Student: Which surface of the target does this minibinder cover? The target is macrophage migration inhibitory factor (MIF) from Oscillospiraceae: MPFLDVRTSCPVSSEQETLLKAELGKAISLIPGKSESSLMAQFTDNCRLWMGGEQDGPIAFVNVMIYGTAAQEACERFQAAVIPLLERELGAKHVYLKFEEVSRWFWN

The starting binder is: SPSEFSGLSADELKERIRRAAEEGDQEAIAALARELARQADGVFALAYESLLRILLARSEEVGTEEERRAFYEDFVRHQFLP

Co-folded model of the target and the binder:
């Protein structure tokens, strides 16, 4: 059960969103026990993001929420896939990506 | 050339990367990882390229050749072979 919270300072077009959703769906499989079939993703664009006291961007922030835990090496593989994807597709100049491991998660 | 490895499967490339790490052969690791990235699709190609860049950067921060070989083996095992 993963949730990807993707926040950007730039606009994200429908075409970009479709591509990013598909590539993130492939990348989530780098985390053992996670798959696109259980993935929920949210894109919030045109955010008022600052990095280093400046708005010079684009800036992206990704919060990777997962049910349970993931090994450090899996998290590194995931960030190794996703950060360059955002750099390429959005021109992101600054990217933060973090993991949030959650012990209580409910679904239907 | 890059075509030197073009006939190898992903599994064969990974086995060769494992051996190159054991030998401390950074040039071989890089060439094999680039071919692995070239064969990979979409975001997986980006992952291999980024992991290679990280390996090369971190290898410059280890002090001895012995430490660098241990670093290659550990990094490759966890990041390229899965």
């Amino acid at each position: 059960m993963p949730f990807l919270d993707v926040r950007t300072s730039c606009p994200v077009s429908s075409e970009q969103e479709t591509l990013l959703k598909a590539e993130l769906g492939k990348a989530i499989s780098l985390i053992p026990g996670k798959s696109e079939s259980s993935l929920m993703a949210q894109f919030t664009d045109n955010c008022r993001l600052w990095m280093g006291g400046e708005q010079d961007g684009p800036i992206a922030f990704v919060n990777v929420m997962i049910y349970g835990t993931a090994a450090q090496e899996a998290c590194e593989r995931f960030q190794a896939a996703v950060i360059p994807l955002l750099e390429r597709e959005l021109g992101a100049k600054h990217v933060y990506l973090k993991f949030e491991e959650v012990s209580r998660w409910f679904w239907n | 050339s890059p075509s030197e490895f073009s006939g190898l499967s992903a599994d064969e490339l990974k086995e060769r990367i494992r051996r190159a790490a054991e030998e401390g052969d950074q040039e071989a690791i890089a060439a094999l990882a680039r071919e692995l990235a070239r064969q990979a699709d979409g975001v997986f190609a980006l992952a291999y390229e980024s992991l290679l860049r990280i390996l090369l950067a971190r290898s410059e921060e280890v002090g001895t050749e012995e430490e660098r070989r241990a670093f290659y083996e550990d990094f490759v095992r966890h990041q390229f072979l899965p």

Tutor: It covers a helical face with a nonpolar middle, including Leu30, Ala80, Ala81, Pro84 and Leu85, bordered by charged residues such as Lys26, Glu73, Glu76 and Arg77. All structures and effects on binding here are computed, not measured. Each variant is compared with the baseline, the best design so far.

Student: Binder Asp41 forms a salt bridge with target Lys26, and Phe44 rests against target Lys26 and Leu30. Does mutating aspartate 41 to glutamate and phenylalanine 44 to alanine give MIF a stronger partner?

Tutor: No, a far weaker one is predicted, with no reliable binding mode. Losing the ring may matter, but this variant cannot separate the mutations.

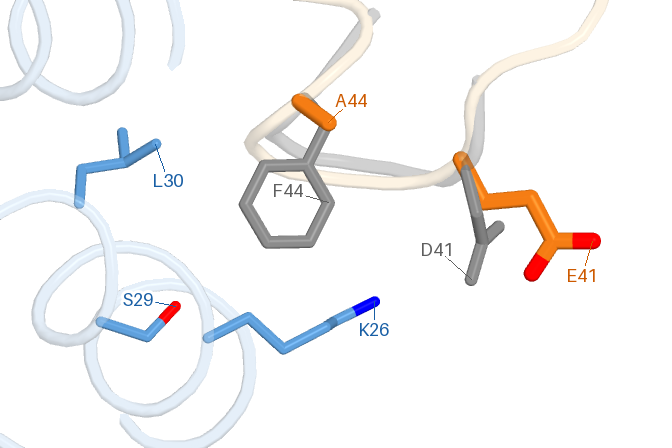
Phenylalanine 44 to alanine and aspartate 41 to glutamate near target Lys26 and Leu30, with old side chains gray, new ones orange and target residues blue. Throughout, dashed lines are the polar contacts of just the one model drawn; the description keeps to bonds found in a majority of the models.

Student: Binder Leu51 touches target Ala80. Could leucine 51 to phenylalanine boost binding?

Tutor: No, predicted binding falls sharply, and the binder's placement becomes uncertain. The ring may fit poorly here.

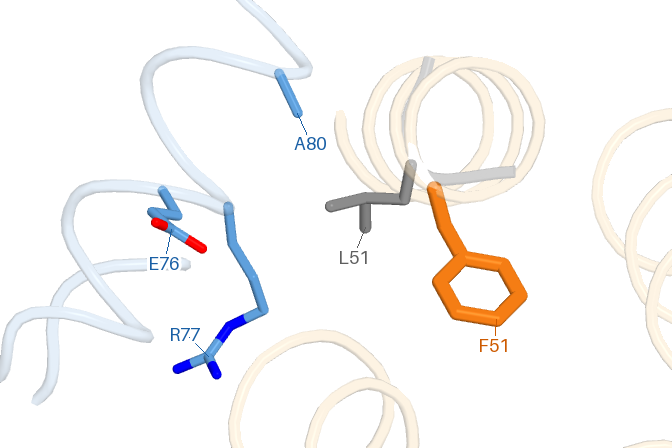
Leucine 51 to phenylalanine, near target Arg77 and Ala80.

Student: Binder Ser50 also touches target Ala80. Claim: serine 50 to methionine makes a better binder. Agree or disagree?

Tutor: Disagree; it is modelled to bind far worse, without a dependable pose. Perhaps this spot needs something small.

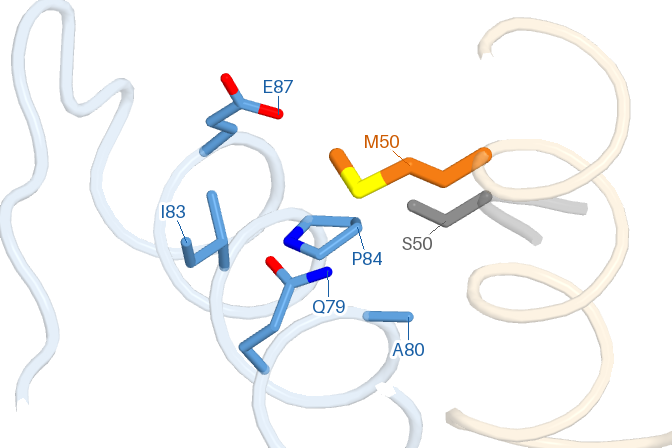
Serine 50 to methionine, near target Ala80 and Pro84.

Student: What's the verdict on leucine 51 to lysine, at that contact with target Ala80?

Tutor: Unfavourable, with much weaker predicted binding and no settled arrangement. Burying a charge against alanine is probably costly.

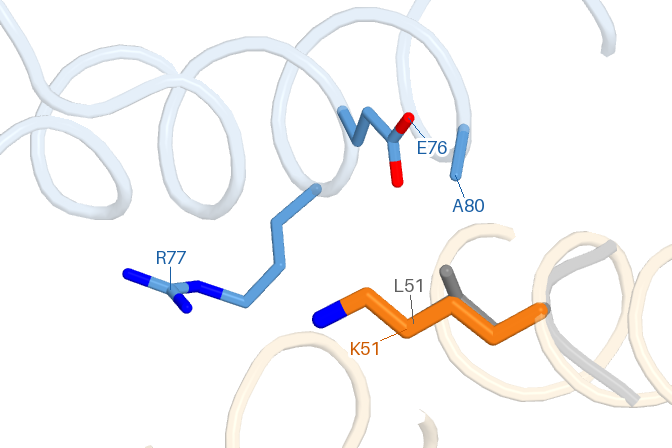
Leucine 51 to lysine, near target Glu76 and Ala80.

Student: Binder Pro82, at the chain's end, leans on target Arg77. Is binding lower or higher after proline 82 to glutamate?

Tutor: Neither; the prediction is essentially the same, so proline stays. Glutamate forms a salt bridge with Arg77, which may merely offset the lost packing.

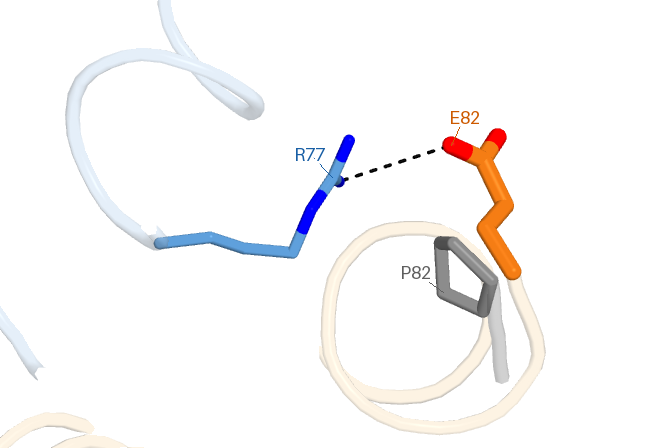
Proline 82 to glutamate, beside target Arg77.

Student: Binder Val43 nestles among target Glu23, Ala27, Ala81 and Leu85, while Leu46 covers target Pro84 and Leu85. What verdict would you give valine 43 to leucine with leucine 46 to valine?

Tutor: Unfavourable; computed binding drops steeply, leaving no trustworthy pose. Both remain nonpolar, so shape probably matters at one or both positions.

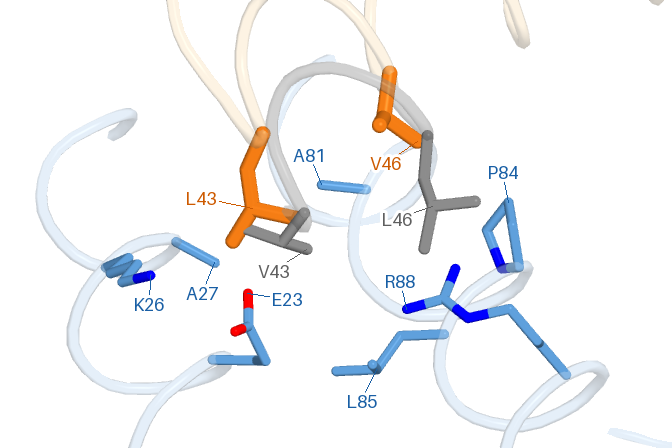
Valine 43 to leucine and leucine 46 to valine, near target Ala27, Pro84 and Leu85.

Student: Binder Ile54 only grazes target Gln79. Does isoleucine 54 to methionine make a stronger partner?

Tutor: Yes, a stronger one is predicted, and it becomes the baseline. Met54 lies against target Glu76, probably because its unbranched chain reaches farther.

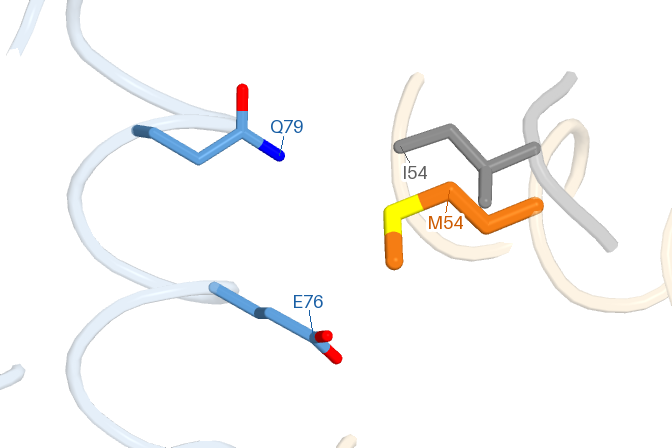
Isoleucine 54 to methionine, near target Glu76 and Gln79.

Student: Besides its packing, binder Val43 has a backbone hydrogen bond to target Glu23. Could valine 43 to asparagine boost binding?

Tutor: No, expected binding is greatly reduced, with no clear docking position. A polar amide likely suits those mostly nonpolar neighbours poorly.

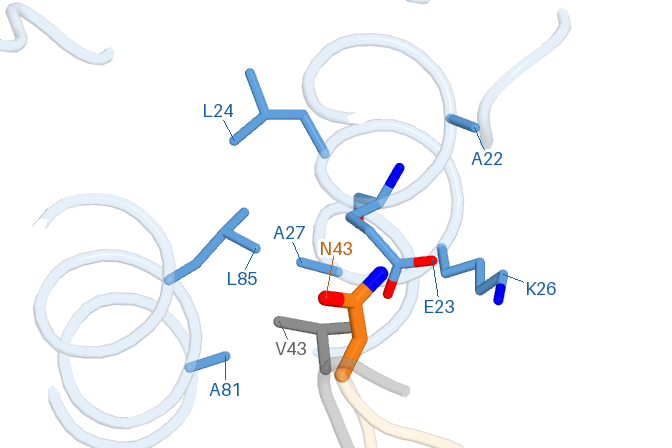
Valine 43 to asparagine, near target Glu23, Ala27 and Leu85.

Student: Claim: valine 43 to tyrosine, in the same niche, beats the baseline. Agree or disagree?

Tutor: Disagree; predicted binding is far worse and the pose unreliable. The ring is plausibly too bulky.

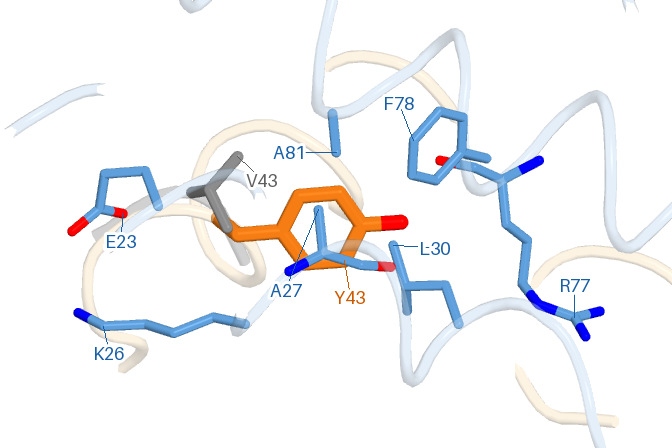
Valine 43 to tyrosine, near target Ala27, Leu30 and Ala81.

Student: Binder His78 and Gln79 both touch target Glu73. His78 also makes a backbone hydrogen bond to target Arg77, and Gln79 hydrogen-bonds to target Glu76. What's the verdict on histidine 78 to glycine with glutamine 79 to arginine?

Tutor: Favourable: modelled binding improves, and both join the baseline. Gly78 keeps the backbone bond, while Arg79 lies along Glu73 and Arg77 and forms a salt bridge with Glu76. Positive charge plausibly suits this acidic edge, though neither mutation is tested alone.

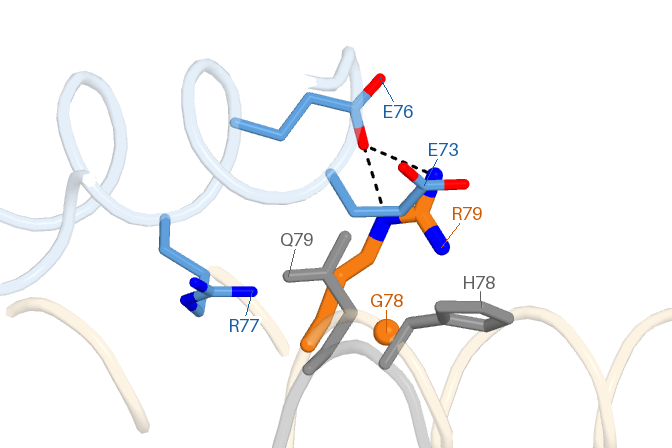
Histidine 78 to glycine and glutamine 79 to arginine, near target Glu73, Glu76 and Arg77.

Student: Binder Glu49 has no lasting target contact. Is binding lower or higher after glutamate 49 to leucine?

Tutor: Much lower in the prediction, with no convincing pose. The contacts don't explain this.

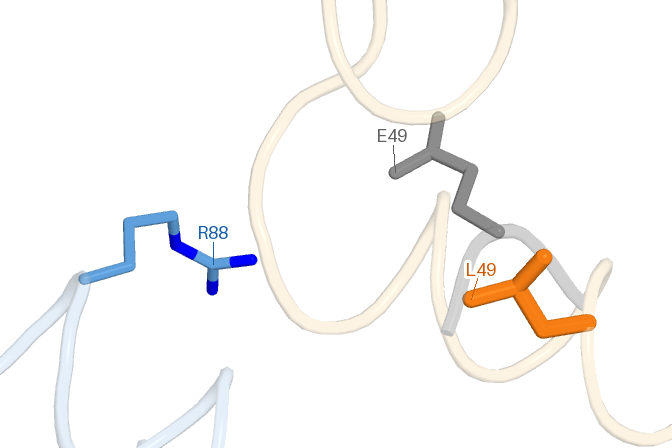
Glutamate 49 to leucine, with target Arg88.

Student: Binder Leu51 now touches target Arg77 as well as Ala80. What verdict would you give leucine 51 to tyrosine?

Tutor: Unfavourable; computed binding plunges and placement is uncertain. As with phenylalanine, a ring seems to fit badly.

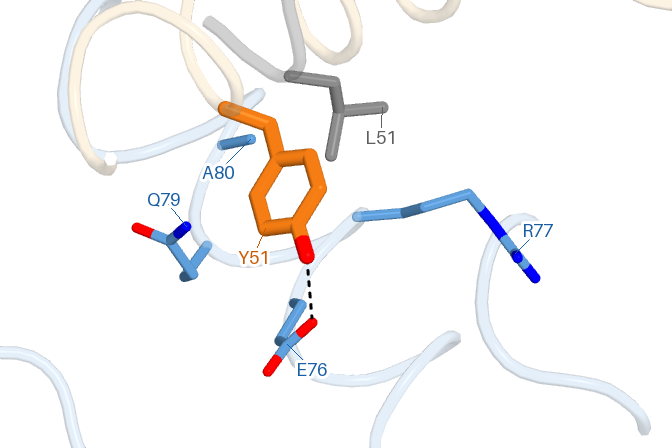
Leucine 51 to tyrosine, near target Arg77 and Ala80.

Student: Binder Phe44 covers target Lys26 and Leu30, and Arg53 just brushes target Pro84. Does phenylalanine 44 to tyrosine with arginine 53 to tryptophan make a stronger partner?

Tutor: No, a far weaker one is predicted. Tyr44 keeps the packing and hydrogen-bonds to Lys26's backbone, while Trp53 makes no consistent contact. These contacts leave the loss unexplained, and either mutation could be responsible.

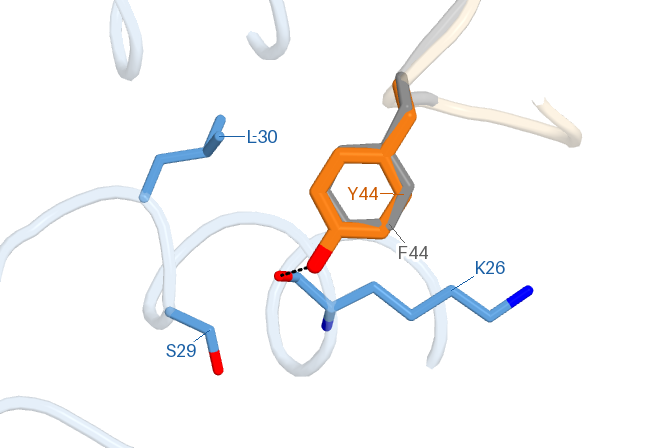
Phenylalanine 44 to tyrosine, near target Lys26 and Leu30.

Student: Binder Ala47 touches target Ala81. Could alanine 47 to isoleucine boost binding, together with arginine 53 to tyrosine beside target Pro84?

Tutor: No, predicted binding falls heavily, without a reliable pose. Isoleucine's branching near the backbone may fit poorly, or replacing Arg53 may hurt.

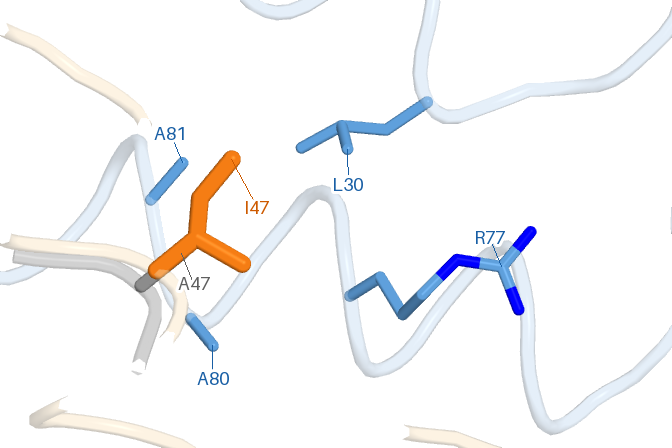
Alanine 47 to isoleucine, near target Leu30 and Ala81.

Student: Claim: valine 43 to alanine with leucine 51 to isoleucine, at their contacts with target Leu85 and Ala80 respectively, binds better. Agree or disagree?

Tutor: Disagree; modelled binding is far worse, with no settled pose. Alanine may leave a gap, or isoleucine may pack awkwardly.

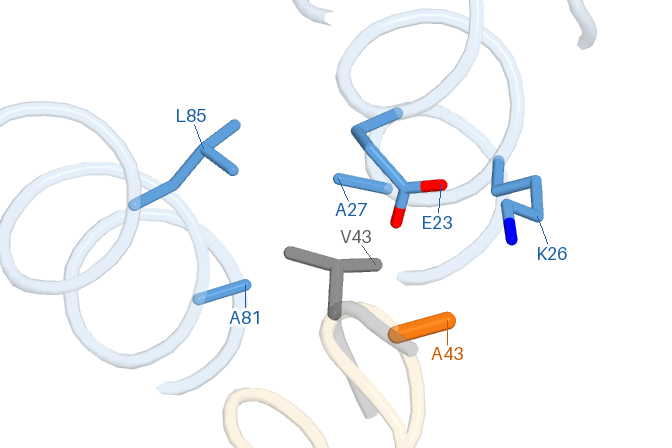
Valine 43 to alanine, near target Ala27, Ala81 and Leu85.

Student: What's the verdict on phenylalanine 44 to valine, replacing the ring over target Lys26 and Leu30?

Tutor: Unfavourable, with much weaker predicted binding. Val44 makes no lasting contact, and binder Leu51 loses target Arg77. Valine seems too short to reach.

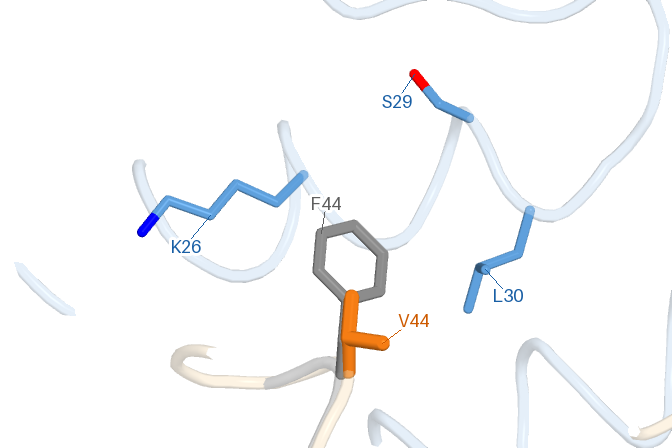
Phenylalanine 44 to valine, with target Lys26 and Leu30.

Student: Is binding lower or higher after alanine 47 to methionine, where alanine touches target Ala81?

Tutor: Higher in the prediction, so this becomes the baseline. Met47 reaches target Leu30, Arg77, Ala80 and Ala81, suggesting that its flexible chain fills unused space. Target Arg77 loses its contact with binder Leu51, and its backbone hydrogen bond shifts from binder Gly78 to Arg79. Binder Asp74 also no longer sits near target Glu73, possibly easing repulsion.

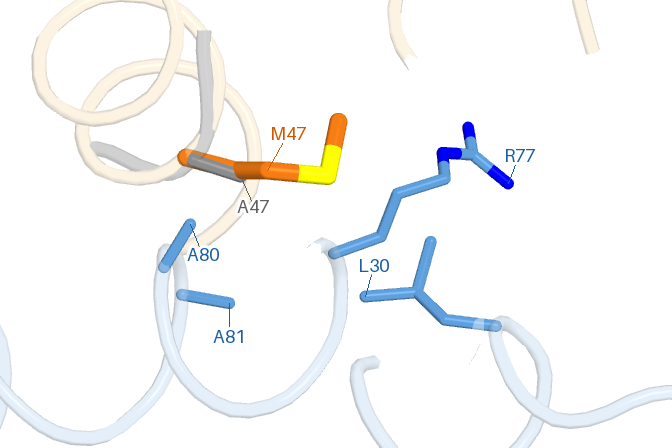
Alanine 47 to methionine, among target Leu30, Arg77, Ala80 and Ala81.

Student: Binder Asp41 still pairs with target Lys26. What verdict would you give aspartate 41 to glutamate alone?

Tutor: Neutral; computed binding is flat, and aspartate stays. Glu41 loses the salt bridge, so that pairing appears dispensable. This points to removing Phe44 as the likelier problem in the first variant.

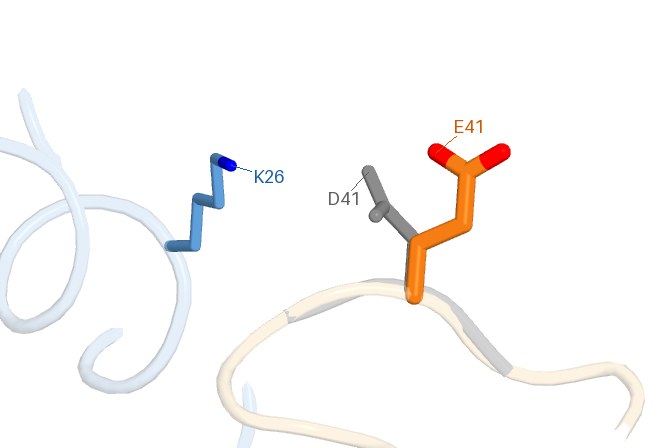
Aspartate 41 to glutamate, with target Lys26.

Student: Binder Leu46 rests on target Pro84 and Leu85. Does leucine 46 to glutamate make a stronger partner?

Tutor: No, a far weaker one is expected. Glu46 still touches Pro84, hydrogen-bonds to Leu85's backbone and forms a salt bridge with target Arg88, while binder Met54 loses target Glu76. The new polar bonds probably cannot repay the lost nonpolar packing and the cost of stripping water from a charge.

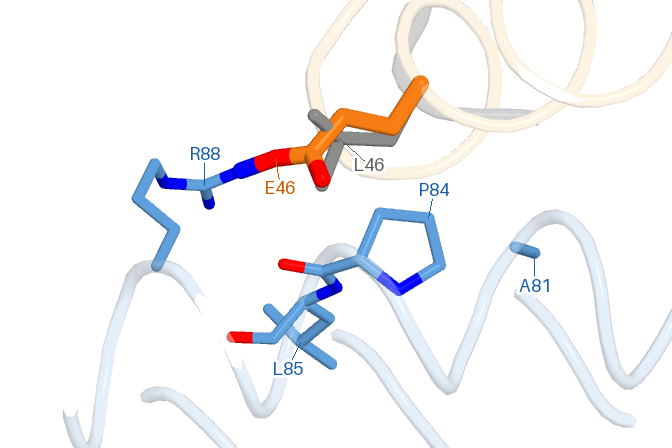
Leucine 46 to glutamate, near target Pro84, Leu85 and Arg88.

Student: Which design is best overall?

Tutor: The one carrying alanine 47 to methionine, isoleucine 54 to methionine, histidine 78 to glycine and glutamine 79 to arginine. It is predicted to bind far better than the start, with a confidently modelled interface: SPSEFSGLSADELKERIRRAAEEGDQEAIAALARELARQADGVFALMYESLLRMLLARSEEVGTEEERRAFYEDFVRGRFLP

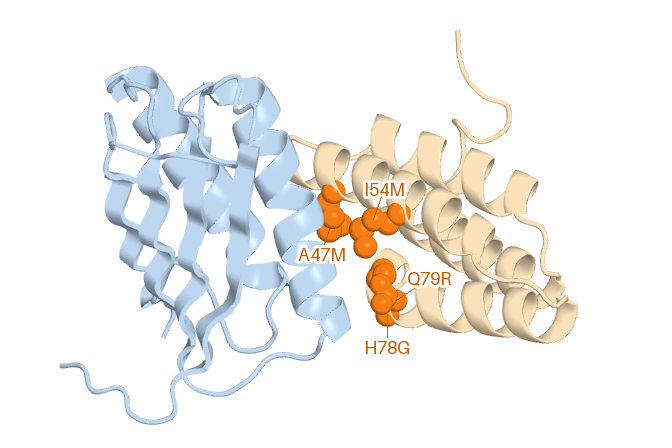
The final complex, with the target pale blue, the binder pale orange and the side chains that differ from the start as orange spheres.

Student: What does this target want from a binder?

Tutor: The predictions favour closely fitted nonpolar side chains along the binder's third helix: Val43, Phe44, Leu46 and Leu51, with small Ser50 alongside and flexible methionines at 47 and 54. At the acidic edge, they favour binder Arg79, introduced with Gly78, which joins Arg58 in pairing with target Glu76. Salt bridges from binder positions 41 and 82 seem to add little.

They argue against charges at binder positions 46 and 51, rings at 43 and 51, a polar residue at 43, shrinking 44, methionine at 50 and leucine at 49. Aromatic replacements for Arg53 remain suspect, though never isolated. Above all, they favour keeping the nonpolar fit over trading it for extra polar bonds.